# Side-chain swaps in a nanobody against Protein S100

Target, Protein S100 from Euteleostomi: MPFNAKTLTFSLRIMSSELEKAMITIVQVFHKYSRHKCKLKKADLKDLINNEMSQFIMKIQDKDTLDLLFSDLDQNGDREIDFHEFIPLIAMVTSACHDLFILEHSH

Starting nanobody, numbered sequentially along the chain: QLQLVESGGGLVQAGGSMRLSCAASGTSYPPYMGWHRQAPGKQRELVAKIGVAFTYYDDSVKGRFTISRDNTKNTVYLQMNSLKVEDTAVYYCAARTLRDLEKEYWGQGTQVTVSS

Here is the predicted structure of the unmutated complex.
């Protein structure tokens, strides 16, 4: 039976661990904003951060700040961010979540 | 409130080396940290920065300066080698927090003087 992306993702969520489900969710959110191109333009990155990460990152409105973040992630300089270029941001935010967790559970 | 404290500046002869440090204190280490410098009568200019995935160096310092960070100490460093008289400036540490990427924090600055 052929699987499309949505069908495969549903099956994985039913059979997957919590960590595996979290990883699949990261991929799904990236594709929600990158759509069929599988790459984020600058406006797509802004929307992703402001809609999906607002508990950790205050909404970005300033053009220079968005330019800074976008150029940081766009390592090959092609003015689009692929999934591999997106992952370092996830790593940094997740690390910040860990630091907050340690602070909440320290004496 | 992110607070930045620079150290390590001073007087050095041309051709020499110096390491600047910037200790950050606050709720979390910042994803963006960097060094700017301002020579007398000139505008402040970016020297080097370290971000989420990238490091940047101004062309005037490439190959001579190295930026690095120690996340366990929440500190960024600027190793300056092969110093030139034109590197003389007040060096400022700057950073942005993950929570508020639109706010840039600055240290008080540290003087670097390179004598011939």
């Amino acid at each position: 039976m052929p699987f499309n992306a949505k069908t495969l993702t549903f099956s994985l969520r039913i059979m997957s661990s919590e960590l595996e489900k979290a990883m699949i969710t990261i991929v799904q959110v990236f594709h929600k904003y990158s759509r069929h191109k599988c790459k984020l333009k600058k406006a797509d990155l802004k929307d992703l951060i402001n809609n999906e990460m607002s508990q950790f990152i205050m909404k970005i409105q300033d053009k220079d700040t968005l330019d800074l973040l976008f150029s940081d992630l766009d390592q090959n300089g092609d003015r689009e961010i692929d999934f591999h270029e997106f992952i370092p941001l996830i790593a940094m935010v997740t690390s910040a979540c860990h630091d907050l967790f340690i602070l909440e559970h320290s004496h | 409130q992110l607070q930045l404290v620079e150290s390590g500046g001073g007087l050095v002869q041309a051709g020499g080396s110096m390491r600047l440090s910037c200790a950050a204190s606050g709720t979390s280490y910042p994803p963006y940290m960097g060094w700017h410098r301002q020579a007398p009568g000139k505008q402040r200019e970016l020297v080097a920065k370290i971000g989420v995935a990238f490091t940047y160096y101004d062309d005037s310092v490439k190959g001579r300066f190295t930026i690095s960070r120690d996340n366990t100490k929440n500190t960024v460093y600027l190793q300056m080698n092969s110093l030139k008289v034109e590197d003389t400036a007040v060096y400022y540490c700057a950073a942005r927090t993950l929570r508020d990427l639109e706010k840039e924090y600055w240290g008080q600055g540290t003087q670097v003087t390179v004598s011939s």

All structures and changes in binding described here are computed predictions, not laboratory measurements.

## Y32L

Y32L is expected to weaken the complex with the target severely. In the starting design, Y32 of the binder's CDR1 loop lies against target L68, L69 and D72 and hydrogen-bonds to D72. Leucine has neither the ring nor the hydroxyl, but the mutant cannot be placed reliably on the target, so the cause remains uncertain. The starting design remains the running best.

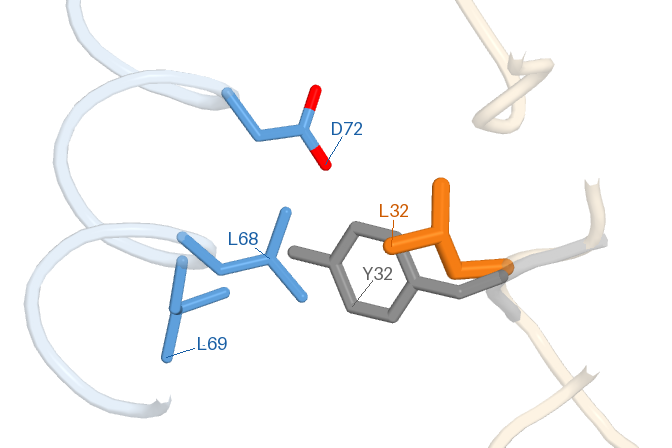
Y32L overlaid on the earlier pose, with the old side chain gray, the new one orange and target L68, L69 and D72 blue. Here and below, any dashes link polar atoms that lie close in one sampled model; some don't hold up in repeat predictions, and the text doesn't count them.

## R99F

R99F yields a binder predicted to grip the target less firmly than the running best. R99, in CDR3, hydrogen-bonds to the backbone of target Q55 and rests against M58. Phenylalanine keeps a backbone-to-backbone bond with M58 but turns toward target F56 and A96, while binder L101 loses contact with target I57. The new nonpolar contacts apparently do not repay these losses.

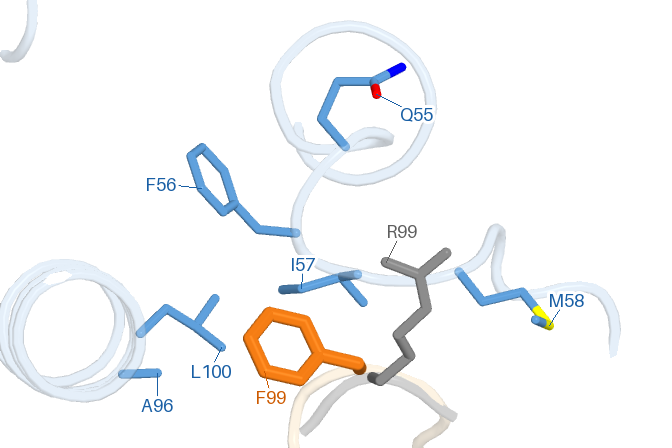
R99F beside target Q55, F56, M58 and A96.

## L101A

The L101A variant's predicted binding falls far below that of the running best. L101, also in CDR3, leans on target I57, and with alanine no dependable binding arrangement emerges. A methyl group is probably too short to cover this hydrophobic spot.

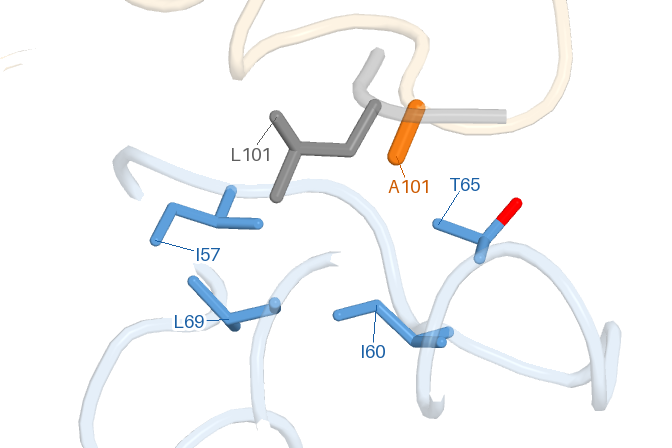
L101A overlaid on the earlier pose, near target I57, I60, T65 and L69.

## F54N

F54N is expected to strengthen the complex. F54, in CDR2, contacts target D72 and hydrogen-bonds to it through the binder's backbone. Asparagine preserves both interactions and adds a hydrogen bond to the backbone of D72, while binder A53 gains contact with target L73. A small amide plausibly suits this polar site better than a phenyl ring, although the added bond comes and goes in later structures. F54N joins the running best.

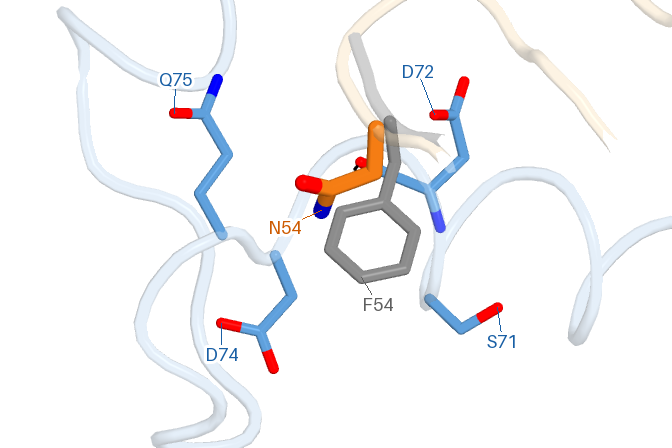
F54N beside target S71, D72, D74 and Q75.

## R99M

R99M gives a binder with a looser predicted grip than the running best. Here the binder's arginine hydrogen-bonds to the backbone of target S54 and Q55. Methionine retains the main-chain bond to target M58 but shifts its side chain to F56. It is long and flexible like arginine, which suggests that the missing property is the ability to donate hydrogen bonds.

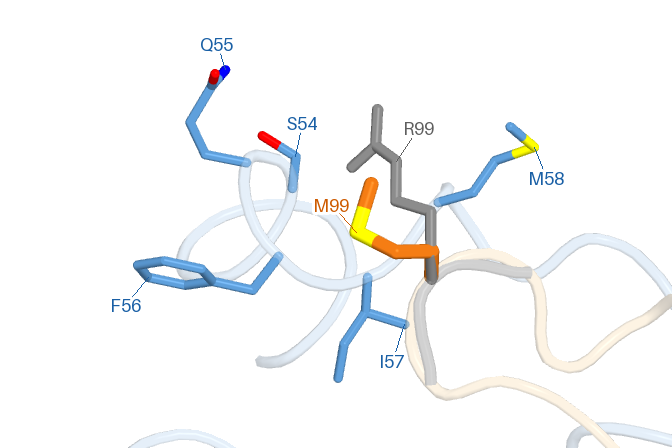
R99M along the target stretch from S54 to M58.

## V52I

The V52I variant outperforms the running best in predicted binding. V52, in CDR2, sits among target L73, P88 and M92, with its backbone bonded to D72. Isoleucine keeps all of this and also reaches target L89. Its extra carbon seems to fill the hydrophobic pocket more completely while preserving valine's branched shape. The running best now carries V52I+F54N.

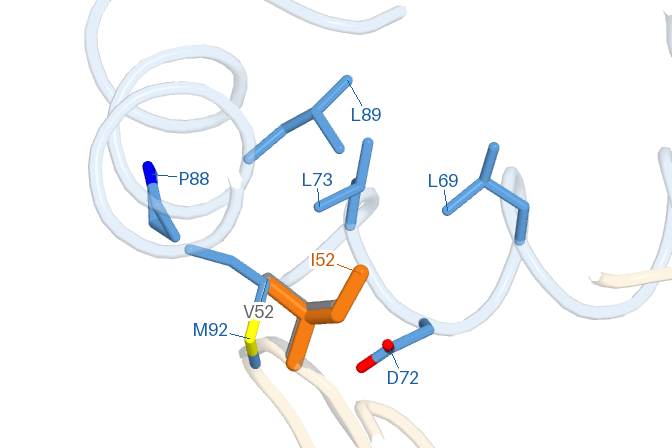
V52I among target D72, L73, P88, L89 and M92.

## Y29M

Y29M is expected to leave the strength of the complex about the same. Y29, in CDR1, lies over target M92 and S95, whereas methionine holds only M92. Binder S28 also loses a hydrogen bond to target D99, and binder N54 regains its bond to the backbone of target D72. These shifts may be minor or may cancel, and tyrosine stays.

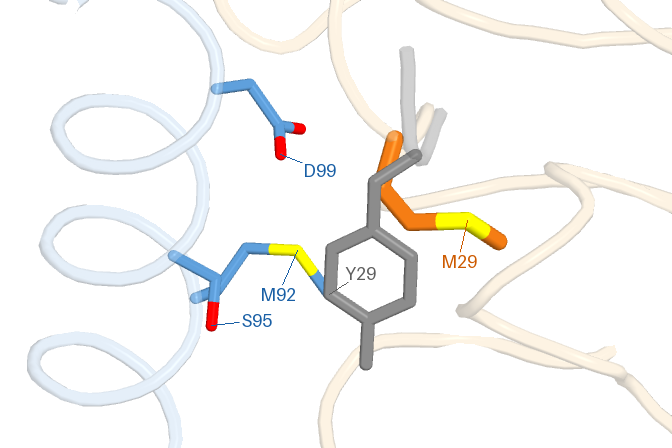
Y29M beside target M92, S95 and D99.

## I52Y

I52Y yields a binder predicted to hold the target far less firmly than the running best. Tyrosine keeps the backbone bond to target D72 and the contacts with P88 and M92, but trades L73 and L89 for A91. Binder A53 loses target L73 and P88, and binder L101 loses target I57. New contacts from binder A53 and N54 around target S71 and D72 do not compensate. The ring is probably too large for the pocket and displaces the loop.

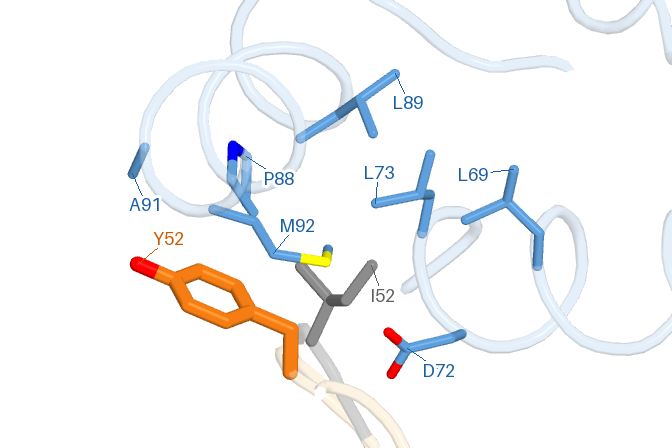
I52Y among target L73, P88, L89, A91 and M92.

## A53K

The A53K variant underperforms the running best in modelled binding. A53, in CDR2, nestles against target L73, Q75 and P88, and its backbone bonds to D72 and Q75. Lysine gives up the L73 contact and the Q75 bond, and binder I52 no longer reaches target L89. Binder N54 gains bonds to the target backbone but fits less closely against D72. A long, charged side chain appears to unsettle a site that accommodates a methyl group.

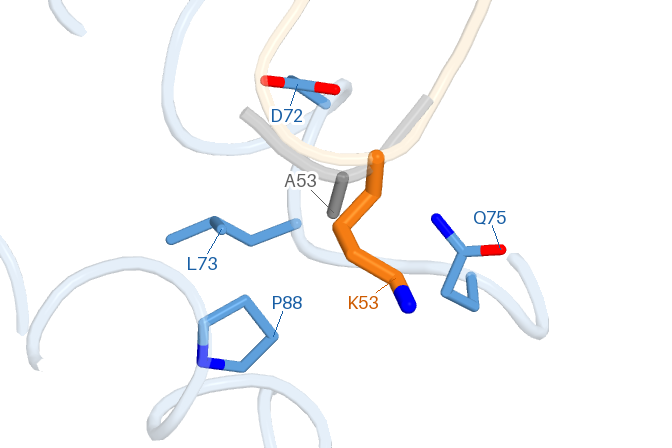
A53K beside target D72, L73, Q75 and P88.

## E102T

E102T is expected to weaken the complex. E102, in CDR3, hydrogen-bonds to the backbone of target Q61 and D62 and contacts D62 and T65. Threonine keeps only T65, and the bond from binder R96 to that residue disappears. Despite gains at binder Y29 and N54, the likely problem is reach: glutamate can present a carboxylate to the target loop's backbone amides, and the short, neutral threonine cannot replace it.

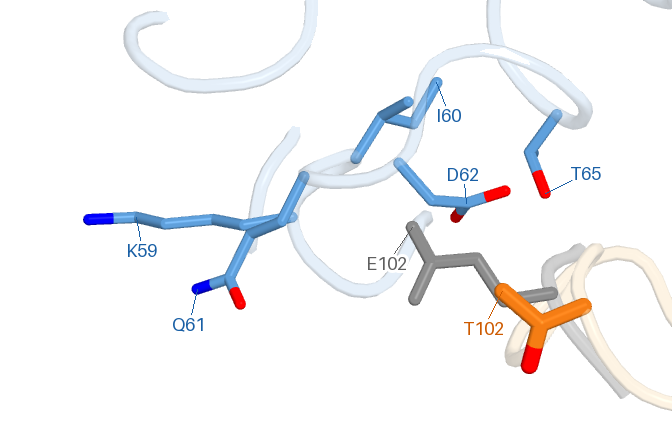
E102T beside target Q61, D62 and T65.

## R99L

R99L produces a binder whose computed grip is weaker than that of the running best. Leucine preserves both the main-chain bond and the packing with target M58. It loses arginine's hydrogen bond to the backbone of target S54, and binder A53 slips off target P88. Phenylalanine, methionine and leucine all lack a side-chain donor, which points to hydrogen bonding as arginine's advantage, though its charge may also matter.

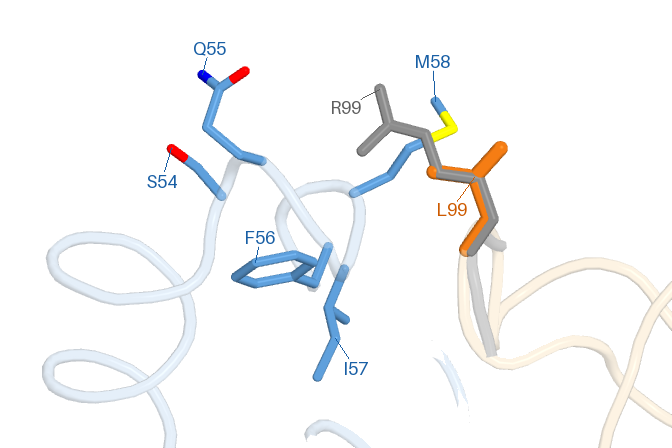
R99L beside target S54, Q55 and M58.

## K49G

The K49G variant's predicted binding is far poorer than that of the running best. K49, in CDR2, only grazes target L68, yet the glycine mutant has no trustworthy placement on the target. So faint a contact does not explain the loss. Glycine may instead make the base of the loop too flexible or leave its neighbours unsupported.

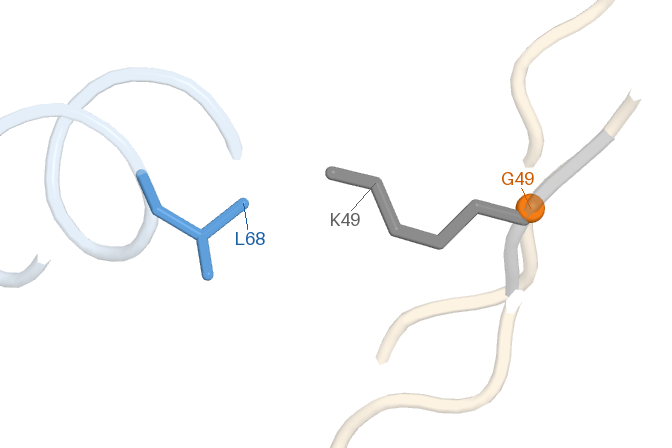
K49G overlaid on the earlier pose, near target L68.

## Y32I

Y32I is expected to leave the complex about as stable as before. Isoleucine stays against target L68 but gives up tyrosine's contact and hydrogen bond with D72, and binder L101 eases away from target I57. The hydroxyl therefore seems dispensable in this design. The contrast with Y32L could reflect side-chain shape or the V52I+F54N background, and these mutants cannot separate the two. Y32 is retained.

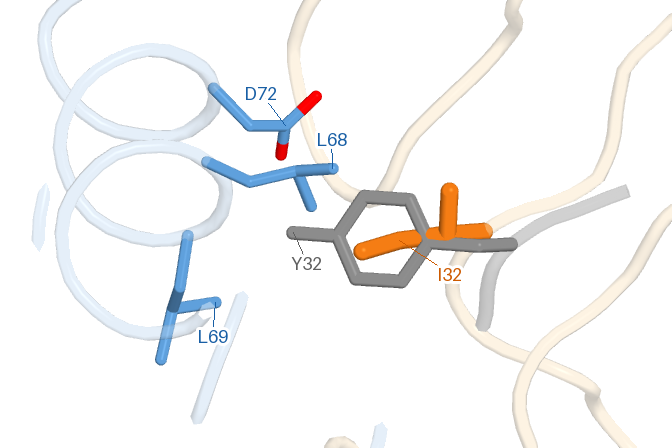
Y32I beside target L68, L69 and D72.

## Y29F

Y29F yields a binder predicted to grip about as firmly as the running best. Phenylalanine keeps target S95 and exchanges M92 for D99. Elsewhere, binder I52 loses target M92 and binder A53 loses target P88, without evident cost. The tyrosine hydroxyl appears to add little, and the swap is not carried forward.

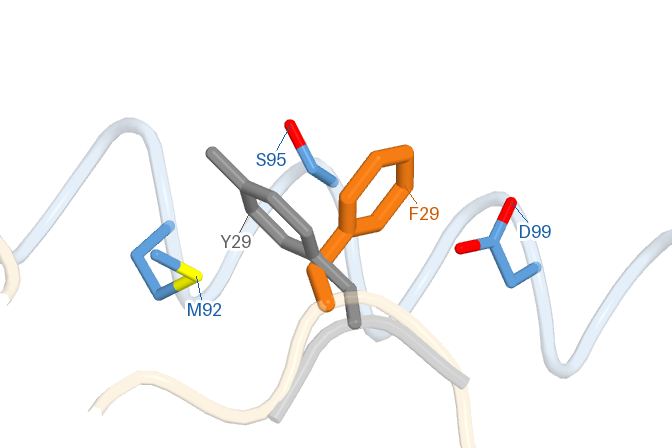
Y29F beside target M92, S95 and D99.

## P31A

The P31A variant surpasses the running best in predicted binding. P31, in CDR1, presses against target M92, which alanine merely brushes. Binder Y29 now extends over target A96 and D99, while binder S28 lets go of D99 and binder L101 loosens from target I57. The contacts alone do not settle the cause, but removing proline's rigid ring may let the loop seat Y29 better. The running best becomes P31A+V52I+F54N.

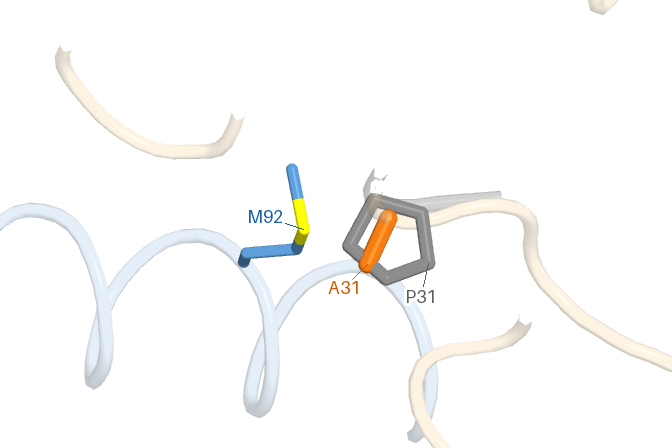
P31A beside target M92.

## Y29M in the P31A background

Y29M is again expected to make little difference to the complex. Binder Y29 now spans target M92, S95, A96 and D99, and methionine covers all of these except D99. Together with Y29F, this suggests that several large, mostly nonpolar side chains can serve on this helix face. The running best keeps tyrosine.

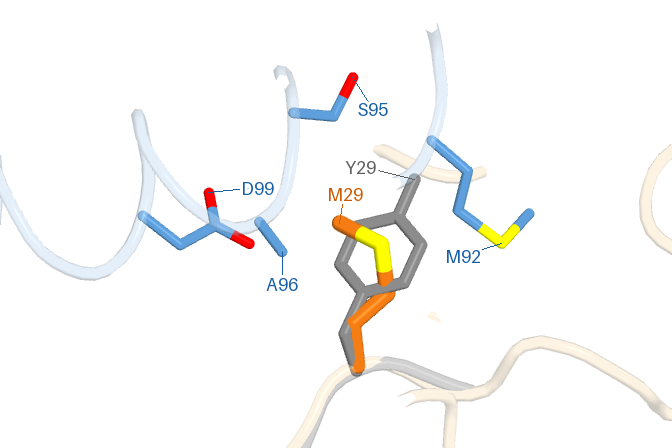
Y29M beside target M92, S95, A96 and D99.

## L101Y

L101Y gives a binder with a much weaker predicted hold than the running best. Leucine sits lightly among target I57, I60, T65 and L69. Tyrosine makes closer contacts, with target T65, L68 and L69, and binder N54 gains bonds to the target backbone. However, binder Y32 loses both target L68 and D72, including its hydrogen bond. The larger ring seems to win its contacts by crowding out a neighbour.

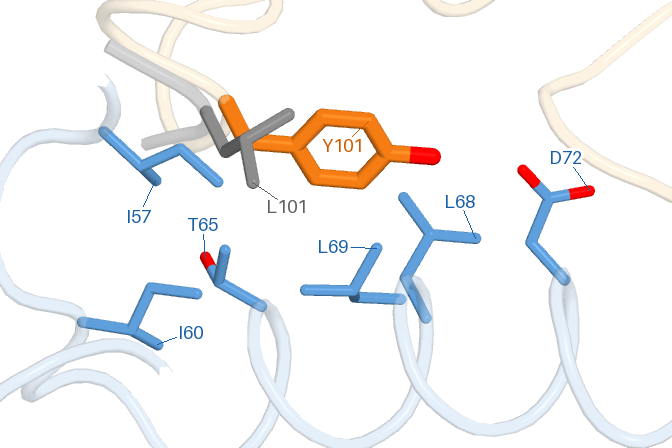
L101Y among target I57, I60, T65, L68, L69 and D72.

## L101T

The L101T variant lags far behind the running best in predicted binding. Threonine brings a shorter, more polar side chain into leucine's largely hydrophobic surroundings, and the modelled complex is too uncertain to interpret. With alanine, tyrosine and threonine all faring badly, leucine's size and nonpolar character probably matter more than its light contacts imply.

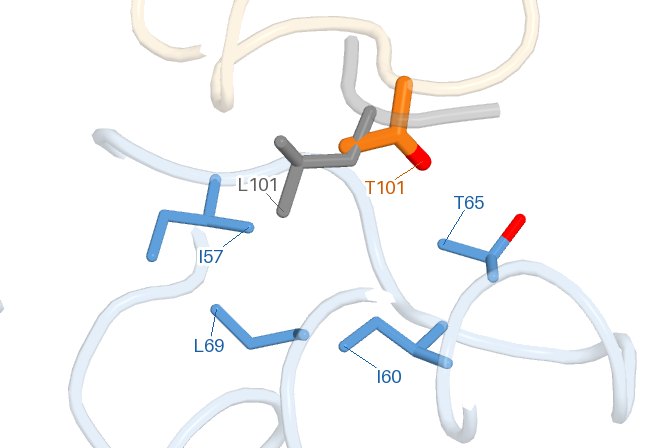
L101T overlaid on the earlier pose, near target I57, I60, T65 and L69.

## K49W

K49W is expected to leave binding essentially unchanged. Lysine's glancing contact with target L68 disappears, and tryptophan forms no lasting contact of its own. Neither that contact nor the positive charge seems necessary. Read alongside K49G, this suggests that a substantial side chain here supports the binder's own structure. Lysine stays.

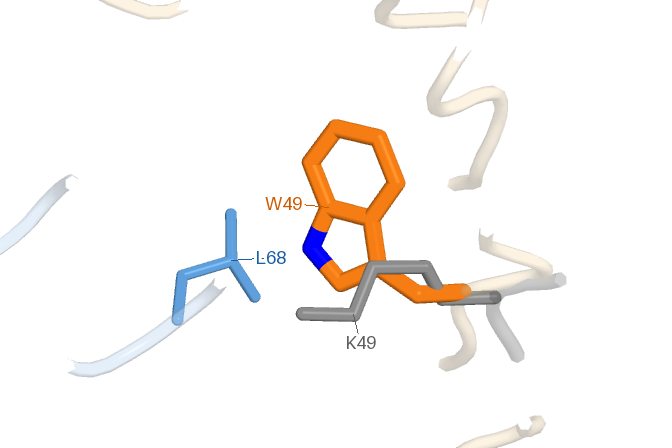
K49W near target L68.

## The resulting design

The best design overall is P31A+V52I+F54N. It is predicted to bind far better than the starting nanobody, and its interface is modelled with confidence.

Final sequence: QLQLVESGGGLVQAGGSMRLSCAASGTSYPAYMGWHRQAPGKQRELVAKIGIANTYYDDSVKGRFTISRDNTKNTVYLQMNSLKVEDTAVYYCAARTLRDLEKEYWGQGTQVTVSS

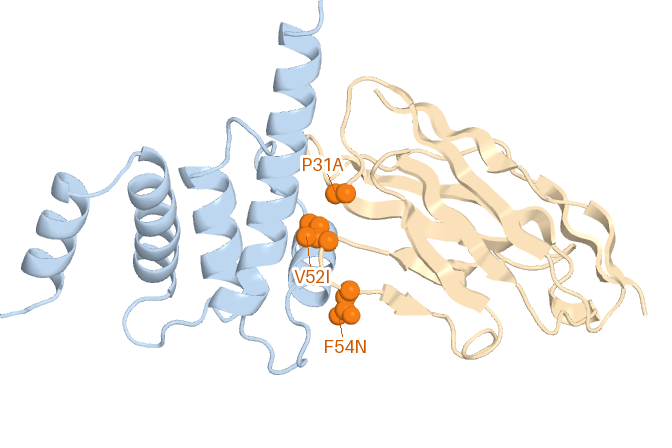
The whole final complex, with the target pale blue, the binder pale orange and the side chains of P31A+V52I+F54N as orange spheres.

## What this target wants from a binder

The predictions favor a compact CDR2 whose backbone, at binder positions 52 to 54, hydrogen-bonds to target D72. Position 52 does best with isoleucine, which fits among target L73, P88, L89 and M92; valine appears a little small and tyrosine much too large. Alanine is preferred to lysine at binder position 53, and a small polar amide to a phenyl ring at 54.

In CDR3, they favor long, charged side chains that reach the target's loop backbone: a donor, R99, for target S54 or Q55, and an acceptor, E102, for target Q61 and D62. Binder position 101 calls for a medium-sized hydrophobic residue, with leucine well ahead of every alternative tried. Binder R96, L98 and D100 also line the interface, but their preferences are untested.

CDR1 allows more choice. Binder position 29 accepts tyrosine, phenylalanine or methionine, and alanine is favored over proline at 31. At 32, which covers target L68, tyrosine is the safer option, although isoleucine matches it in the V52I+F54N background.

The binder swaps that the predictions most discourage are glycine at 49, tyrosine at 52, a smaller, polar or aromatic residue at 101 and, at least in the starting design, leucine at 32. Nonpolar replacements at 99, threonine at 102 and lysine at 53 carry smaller but clear predicted costs.